The binder covered a surface of mitochondrial ATP synthase regulatory component factor B made up of an exposed β-strand and the loops and short helices beside it. In the 94-residue starting minibinder, strand 4 paired with that strand, while helices 1 and 2 lay against the flanking surfaces.

Target sequence: MYRGFDHLDGLTCVEEIKLNKCIYIEDACLERLSSIENLHESLYMMEVVSCGNVTDRGVIALHKLRNLEYLFLSDLPGIKDKQTTVDRLKTALPRLDIALDLD

Starting binder: NEEEEEEEEDGDLGVRYRYDSEEGRLRISLGNSTIEFKFKGPELAFLVFLRMREEEEEEEEEEEEEEEEEEEEEERIRRRMLRILERLLDILDQ

Computed backbone of the complex, before any changes:
Amino acid sequence: MYRGFDHLDGLTCVEEIKLNKCIYIEDACLERLSSIENLHESLYMMEVVSCGNVTDRGVIALHKLRNLEYLFLSDLPGIKDKQTTVDRLKTALPRLDIALDLD
Amino acid sequence: NEEEEEEEEDGDLGVRYRYDSEEGRLRISLGNSTIEFKFKGPELAFLVFLRMREEEEEEEEEEEEEEEEEEEEEERIRRRMLRILERLLDILDQ
């Protein structure tokens, strides 16, 4: 059938997403966000700060955002192995600039 | 300076939408929790903003009933922001 957004995609409109103190966000939300094809085209920067229920799993899911160039992660106590998380993201997105402030 | 009583009208209960058509930003705040999306074009940001207001599912939070049970308000506030984010994602995922 006809798919209007295949041709329009007002969704290539989102360039930045910043989440601050969103404690109700869990990995599933980041996984959902990362699966939205329209964001794959335009999203180049993301910040996730003080979201206490996000873990390595949710952050790693962000690798699907192919055009992501900048990722700032801060105050995420759910991340247990930051080195592995960074390595996996950079393997999938070699140009990604990841800034971590995980103390 | 700006702390000469900033009032903080942000009152931890009111959801605030700040839409900037010149920069194409939609910022949604509730208490100190913030979700911000920057759109490539201001028209699309505006359309998303309108759709979120039209669906009014956030209007059903009639519990802003200033009755008394403020103590669990923090939980309501947090869930409300999650619903708002999920709505945004629904709109983007069409």
């Amino acid at each position: 059938m006809y798919r209007g957004f295949d041709h329009l995609d007002g969704l290539t409109c989102v360039e930045e997403i910043k989440l601050n103190k969103c404690i109700y966000i869990e990995d599933a939300c980041l996984e959902r966000l990362s699966s939205i094809e329209n964001l794959h085209e335009s999203l180049y920067m993301m910040e996730v700060v003080s979201c206490g229920n996000v873990t390595d799993r949710g952050v790693i899911a962000l690798h699907k955002l192919r055009n992501l160039e900048y990722l700032f992660l801060s105050d995420l106590p759910g991340i247990k192995d930051k080195q592995t998380t960074v390595d996996r993201l950079k393997t999938a997105l070699p140009r990604l600039d990841i800034a971590l402030d995980l103390d | 300076n700006e702390e000469e009583e900033e009032e903080e009208e942000d009152g931890d209960l009111g959801v605030r939408y700040r839409y900037d058509s010149e920069e194409g930003r939609l910022r949604i705040s509730l208490g100190n929790s913030t979700i911000e999306f920057k759109f490539k074009g201001p028209e699309l940001a505006f359309l998303v903003f309108l759709r979120m207001r039209e669906e009014e599912e956030e209007e059903e939070e009639e519990e802003e009933e200033e009755e008394e049970e403020e103590e669990e308000e923090e939980e309501r506030i947090r869930r409300r922001m999650l619903r708002i984010l999920e709505r945004l994602l629904d709109i983007l995922d069409q």

All structures and outcomes described here were computed, and none came from an experiment. Each step mutated the current lead, the best design up to that point, and was compared with it. Target residues are labelled as such; all others belong to the binder.

## Step 1: S33M/T34V/D93A

In strand 4, S33 hydrogen-bonded to the backbone of target K21, and T34 paired with target N20. In helix 2, D93 formed a salt bridge with target R32 and touched target I36. With the mutations introduced, the predicted interaction persisted essentially unaltered, and the starting design was kept.

M33 exchanged the hydrogen bond for packing against target K21 and C22, V34 preserved the backbone pairing, and A93 retained only target I36. The lost polar contacts were apparently dispensable or offset.

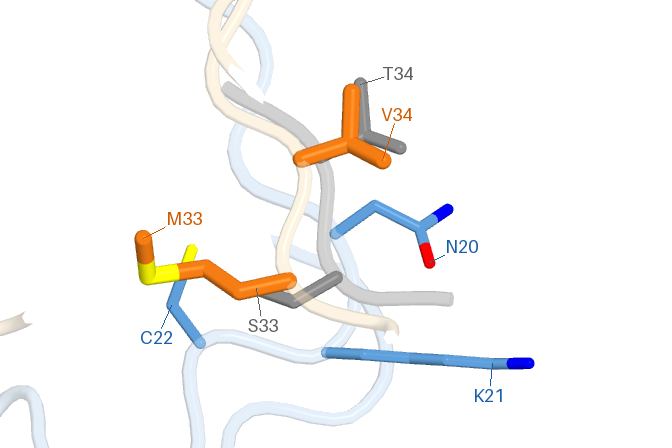
S33M/T34V beside target N20, K21 and C22, with old side chains in gray, new ones in orange and target residues in blue. In every panel, a dashed line is a polar contact in that particular model; only those that persist from model to model count as bonds in the text.

## Step 2: L47R/L85F

L47 in helix 1 had no stable target contact, while L85 in helix 2 rested against target I25 and C29. Predicted affinity improved, and the variant became the current lead.

F85 met the same partners, R47 grazed target L8 and D9, and M81 gained contact with target Y24. The larger ring may have filled the hydrophobic patch better, although arginine near an aspartate could also have helped.

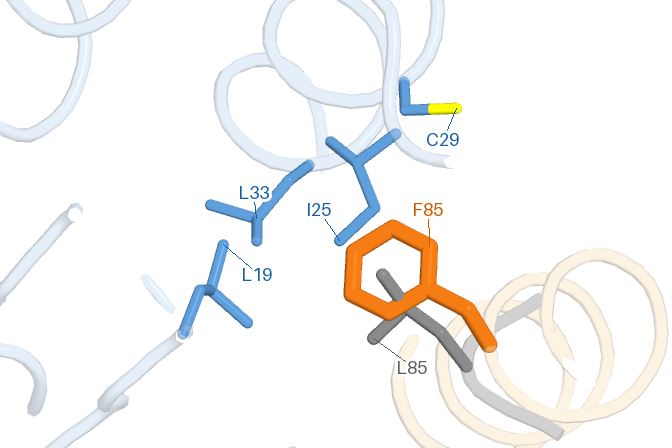
L85F among target L19, I25, C29 and L33.

## Step 3: F37Y/K38I/L92Q

In strand 4, F37 contacted target V14 and I17, and K38 paired with target E15 and E16, adding a salt bridge to the former. L92 in helix 2 touched target V14 and bonded to the backbone-level partner, target N38. With all three mutations in place, modelled binding was weaker, and they were discarded.

Y37 kept its partners, and Q92 additionally reached target I36 and L39. I38 preserved the pairing without the salt bridge, and R25 lost its bridge to target E16. Either the lost charge pairs or the placement of polar groups among hydrophobic residues could have been responsible.

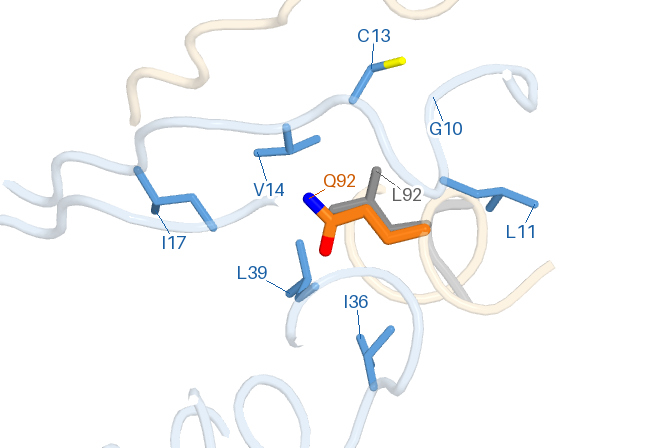
L92Q near target L11, V14, I17, I36 and L39.

## Step 4: I77L

I77 in helix 2 made no consistent target contact. Computed affinity turned out unchanged, and isoleucine stayed. L77 likewise found no partner, so this exchange of isomers probably altered little at the interface.

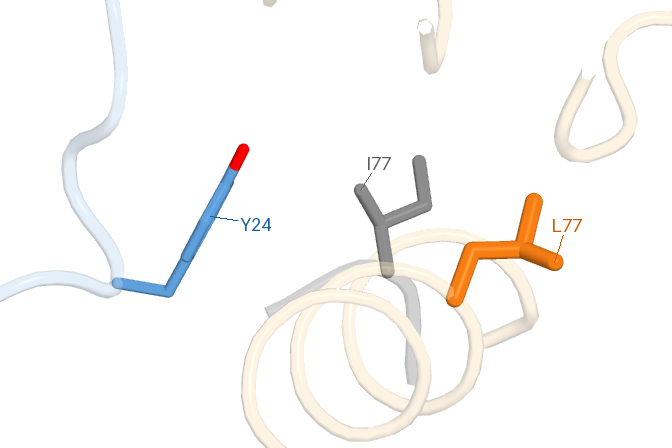
I77L near target Y24.

## Step 5: R25K

R25 in strand 3 formed a salt bridge with target E16 but lay near the like charge of target K18. The prediction indicated that R25K likely had no effect on binding, and it was not adopted.

K25 lost the bridge and remained near target K18. However, K38 switched its bridge from target E15 to E16, and E36 formed one with target K18, suggesting that these charge pairs could substitute for one another.

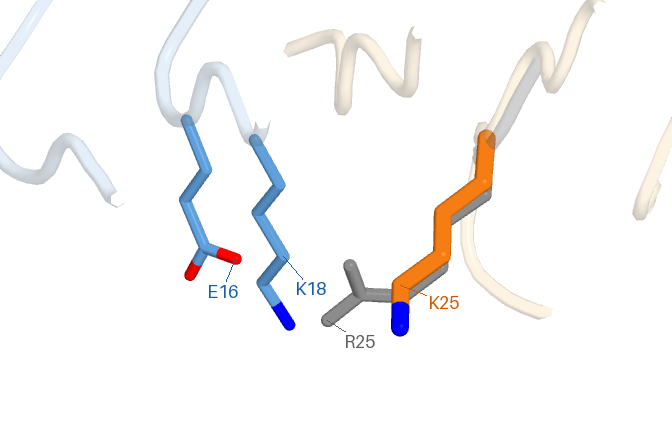
R25K beside target E16 and K18.

## Step 6: E74D/M81F/D90N

Along helix 2, E74 had no stable partner, M81 touched target Y24, and D90 formed a salt bridge with target R32. Set against the current lead, the variant was predicted to be a stronger binder, and it took over.

D74 hydrogen-bonded to target Y24, F81 spread across target C22, Y24 and I25, and N90 held target R32 through a hydrogen bond. Broader aromatic packing and the new bond to the tyrosine were both plausible causes, but their contributions were not separated.

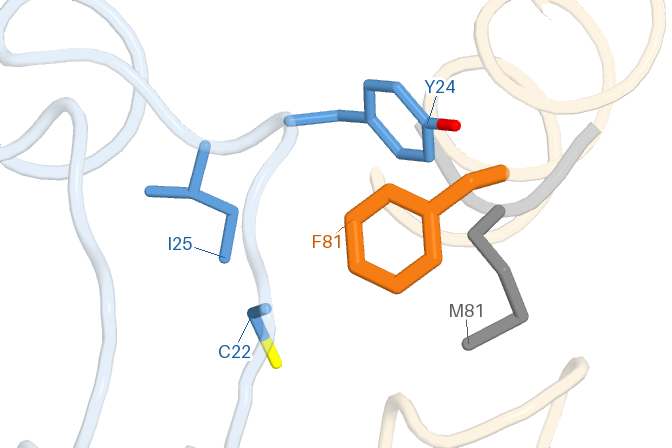
M81F against target C22, Y24 and I25.

## Step 7: T34V/E36D

In strand 4, T34 and E36 paired with the backbone of target N20 and K18, respectively, and E36 also lay against that lysine. The modelled interaction held steady after the mutations, and neither was kept.

The shorter D36 lost its packing, but both positions retained their backbone hydrogen bonds, which probably mattered more than the side chains.

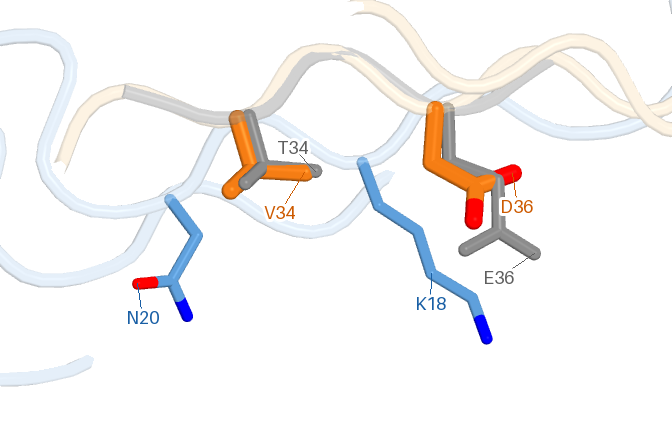
T34V/E36D opposite target K18 and N20.

## Step 8: K40R

K40, in the loop after strand 4, bonded to the backbone of target C13 and contacted target C13 and E15. Expected affinity was unchanged by K40R, so lysine remained.

R40 preserved these contacts and added a salt bridge to target E15. Such bridges often yield little, because both charges must give up favorable interactions with water.

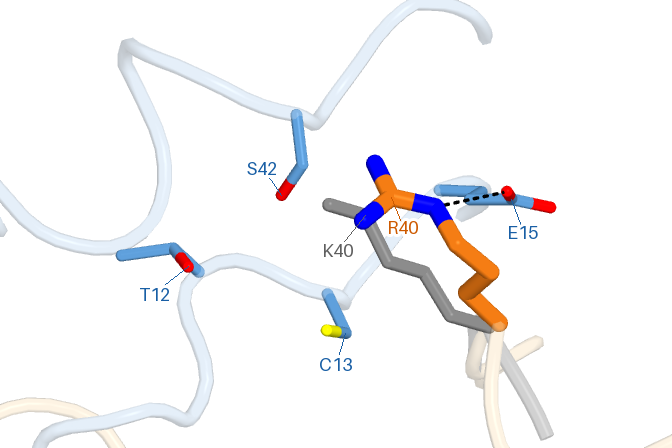
K40R near target T12, C13, E15 and S42.

## Step 9: R51S/D74L

R51 in helix 1 only brushed target D6, whereas D74 hydrogen-bonded to target Y24. With both replaced, predicted binding was weaker than for the current lead, which was retained.

S51 had no lasting contact, and L74 merely grazed the tyrosine. Loss of the hydrogen bond or of the positive charge near target D6 may have outweighed the packing gained by L44 and L92.

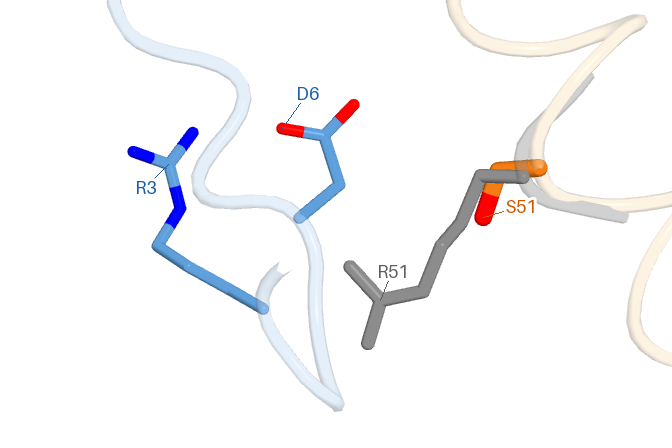
R51S near target R3 and D6.

## Step 10: R51K

R51, with its marginal contact to target D6, was next mutated alone. Computed affinity came out the same, and arginine was kept.

K51 also lacked a stable partner, so that contact appeared unnecessary. This pointed toward D74L as the cause in step 9, although lysine, unlike serine, preserved the charge.

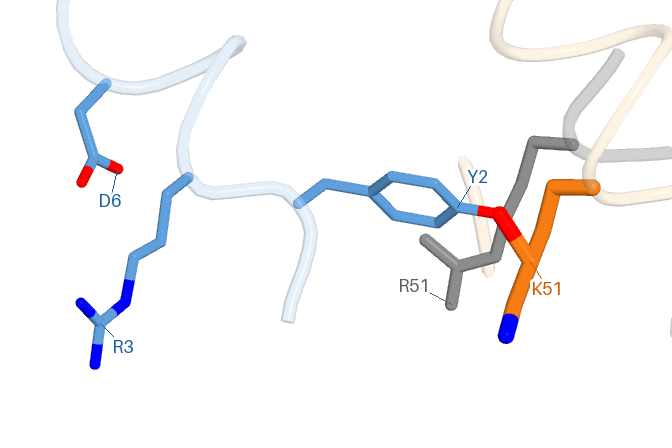
R51K near target Y2, R3 and D6.

## Step 11: F39V/F85A

F39 in strand 4 lay against target V14, and F85 covered target I25 and C29. According to the prediction, the pair likely diminished binding, and it was dropped.

V39 still reached target V14 and added target C13, but A85 lost its contacts entirely. F37 also separated from target V14, and L89 from target I36. A cavity left at position 85 was the simplest explanation, though F39V may have contributed.

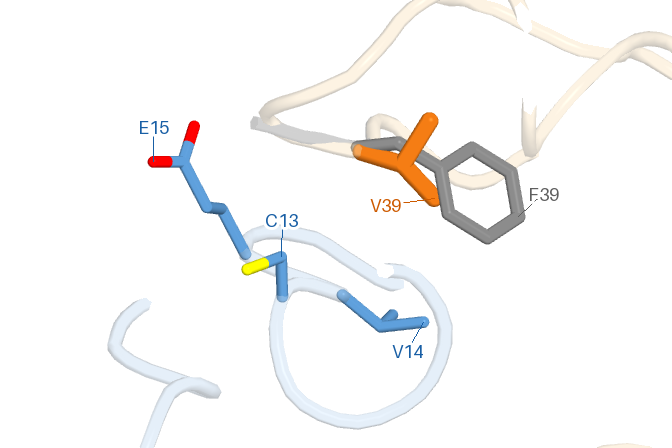
F39V beside target C13, V14 and E15.

## Step 12: E55L/F81W

E55 in helix 1 had no stable target contact, and F81 contacted target C22, Y24 and I25. The variant was modelled as an equivalent binder and was not carried forward.

L55 stayed out of the interface, W81 met the same partners as phenylalanine, and S33 lost contact with target C22. The site seemed to accommodate a larger ring without benefiting from it.

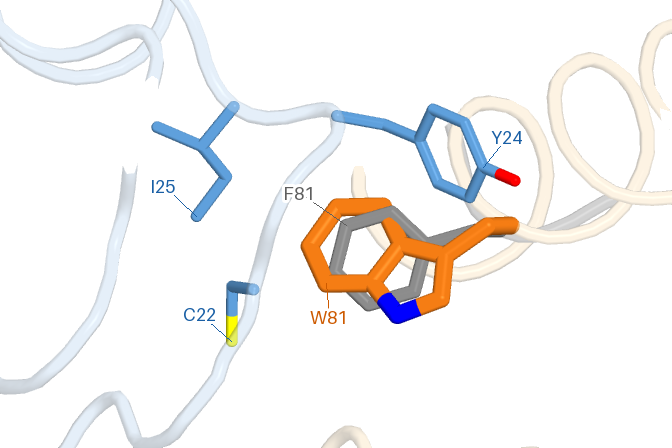
F81W against target C22, Y24 and I25.

## Step 13: F37L

F37, midway along strand 4, was in contact with target V14 and I17. Once leucine was introduced, the predicted interaction strengthened, and this variant became the current lead.

L37 touched only target I17, so the contacts alone did not explain the gain. A smaller aliphatic side chain may have let the paired strands settle together more comfortably.

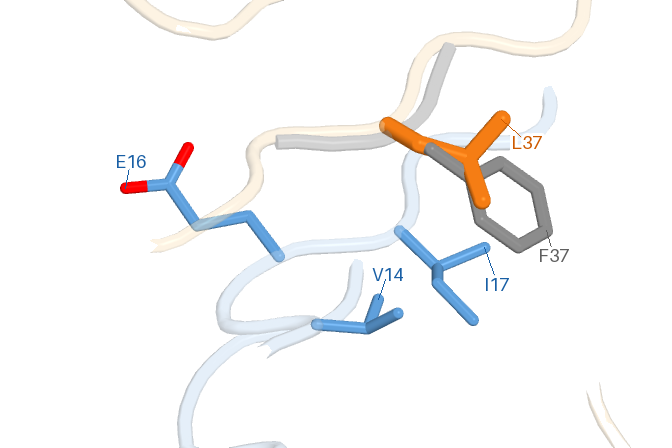
F37L near target V14, E16 and I17.

## Step 14: S33M

S33 still hydrogen-bonded to the backbone of target K21. Predicted affinity after S33M was unchanged, and serine was retained.

M33 lay against target K21, C22 and Y24, while I77, which by now touched that tyrosine, lost the contact. The new packing may simply have balanced these losses.

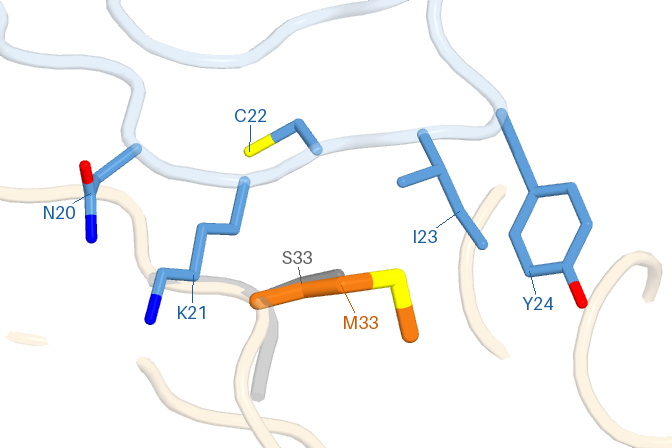
S33M beside target N20 through Y24.

## Step 15: D93A

In the current lead, D93 touched target I36 but no longer bridged to target R32. With D93A in place, computed binding was about the same, and the mutation was set aside. A93 maintained the contact, suggesting that the carboxylate added little.

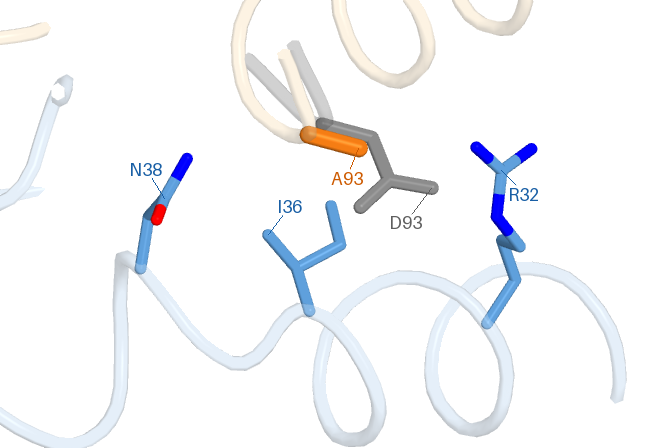
D93A near target R32, I36 and N38.

## Step 16: K38L/I77L/D93A

K38 paired with target E15 and E16 and bridged to the former, I77 touched target Y24, and D93 touched target I36. Modelled affinity proved unchanged, leaving the current lead in place.

L38 lost the salt bridge but kept the backbone pairing, L77 and A93 retained their partners, and E36 regained packing with target K18. The bridge thus appeared dispensable, making its loss a less likely sole explanation for step 3.

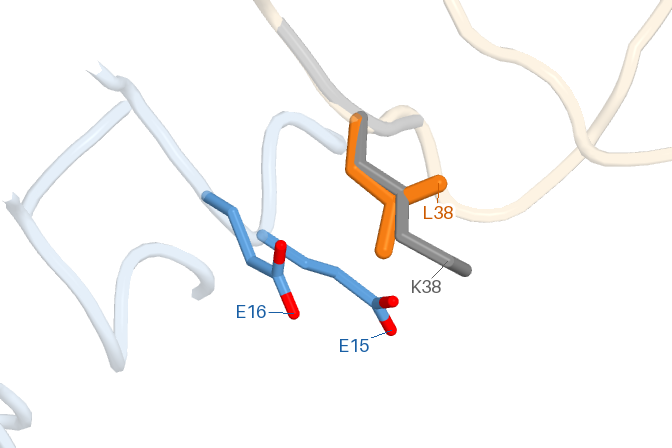
K38L opposite target E15 and E16.

## Step 17: S33M/K40R

S33 bonded to the backbone of target K21, and K40 contacted target C13 and E15. The prediction suggested no effect on binding, and neither mutation was adopted.

M33 again traded its hydrogen bond for packing with target K21, C22 and Y24, and R40 again bridged to target E15, while L37 lost target I17. As when each was tested alone, the added contacts brought no evident benefit.

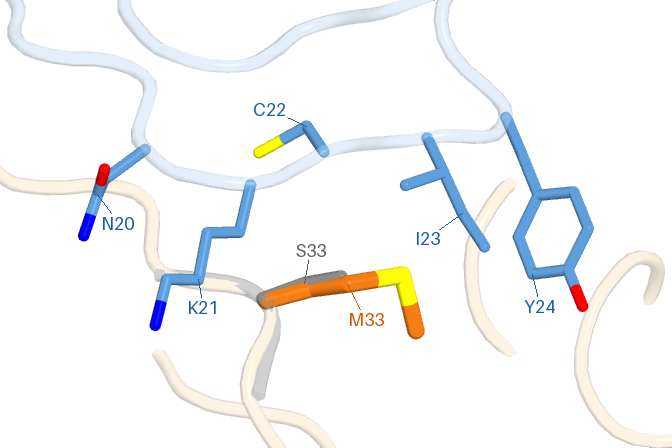
S33M, from the double mutant, beside target N20 through Y24.

## The final design and the target's preferences

The best design was that of step 13, carrying F37L/L47R/E74D/M81F/L85F/D90N. It was predicted to bind far better than the starting design, with a confidently modelled interface.

Final binder: NEEEEEEEEDGDLGVRYRYDSEEGRLRISLGNSTIELKFKGPELAFRVFLRMREEEEEEEEEEEEEEEEEEEEDERIRRRFLRIFERLLNILDQ

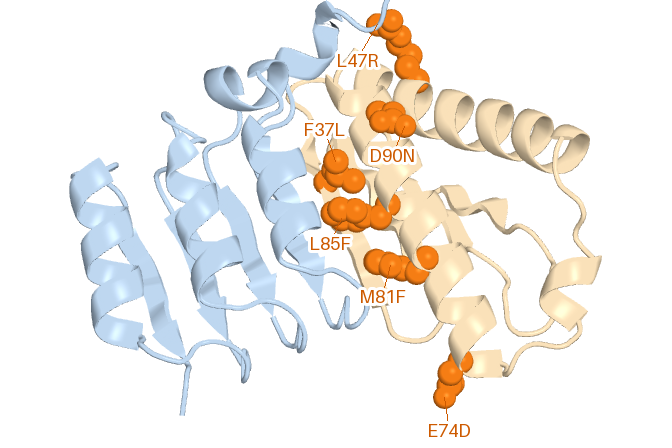
The final complex, with the target in pale blue, the binder in pale orange and side chains that differ from the start as orange spheres.

The predictions favored an intact backbone pairing between binder positions 34, 36, 38 and 40 and the target stretch from C13 to N20, where several side-chain substitutions were tolerated. The intervening I35, L37 and F39 supplied hydrophobic contacts with target L19, I17 and V14. At position 37, leucine was preferred to phenylalanine, the only gain traced to a single mutation.

On helix 2, the favored designs placed aromatic rings at 81 and 85, over target C22, Y24, I25 and C29, with L89 against target R32, L33 and I36. Phenylalanine sufficed at 81, and a neutral hydrogen-bonding residue at 90. R47 and D74 arrived with predicted gains but made no firm contact in the final model, so their roles remained uncertain.

Adding or removing salt bridges along the strand generally made little predicted difference. The changes to avoid were seen only in combination: shrinking 39 and 85, replacing R51 and D74 with serine and leucine, and placing polar groups at 37 and 92 alongside isoleucine at 38.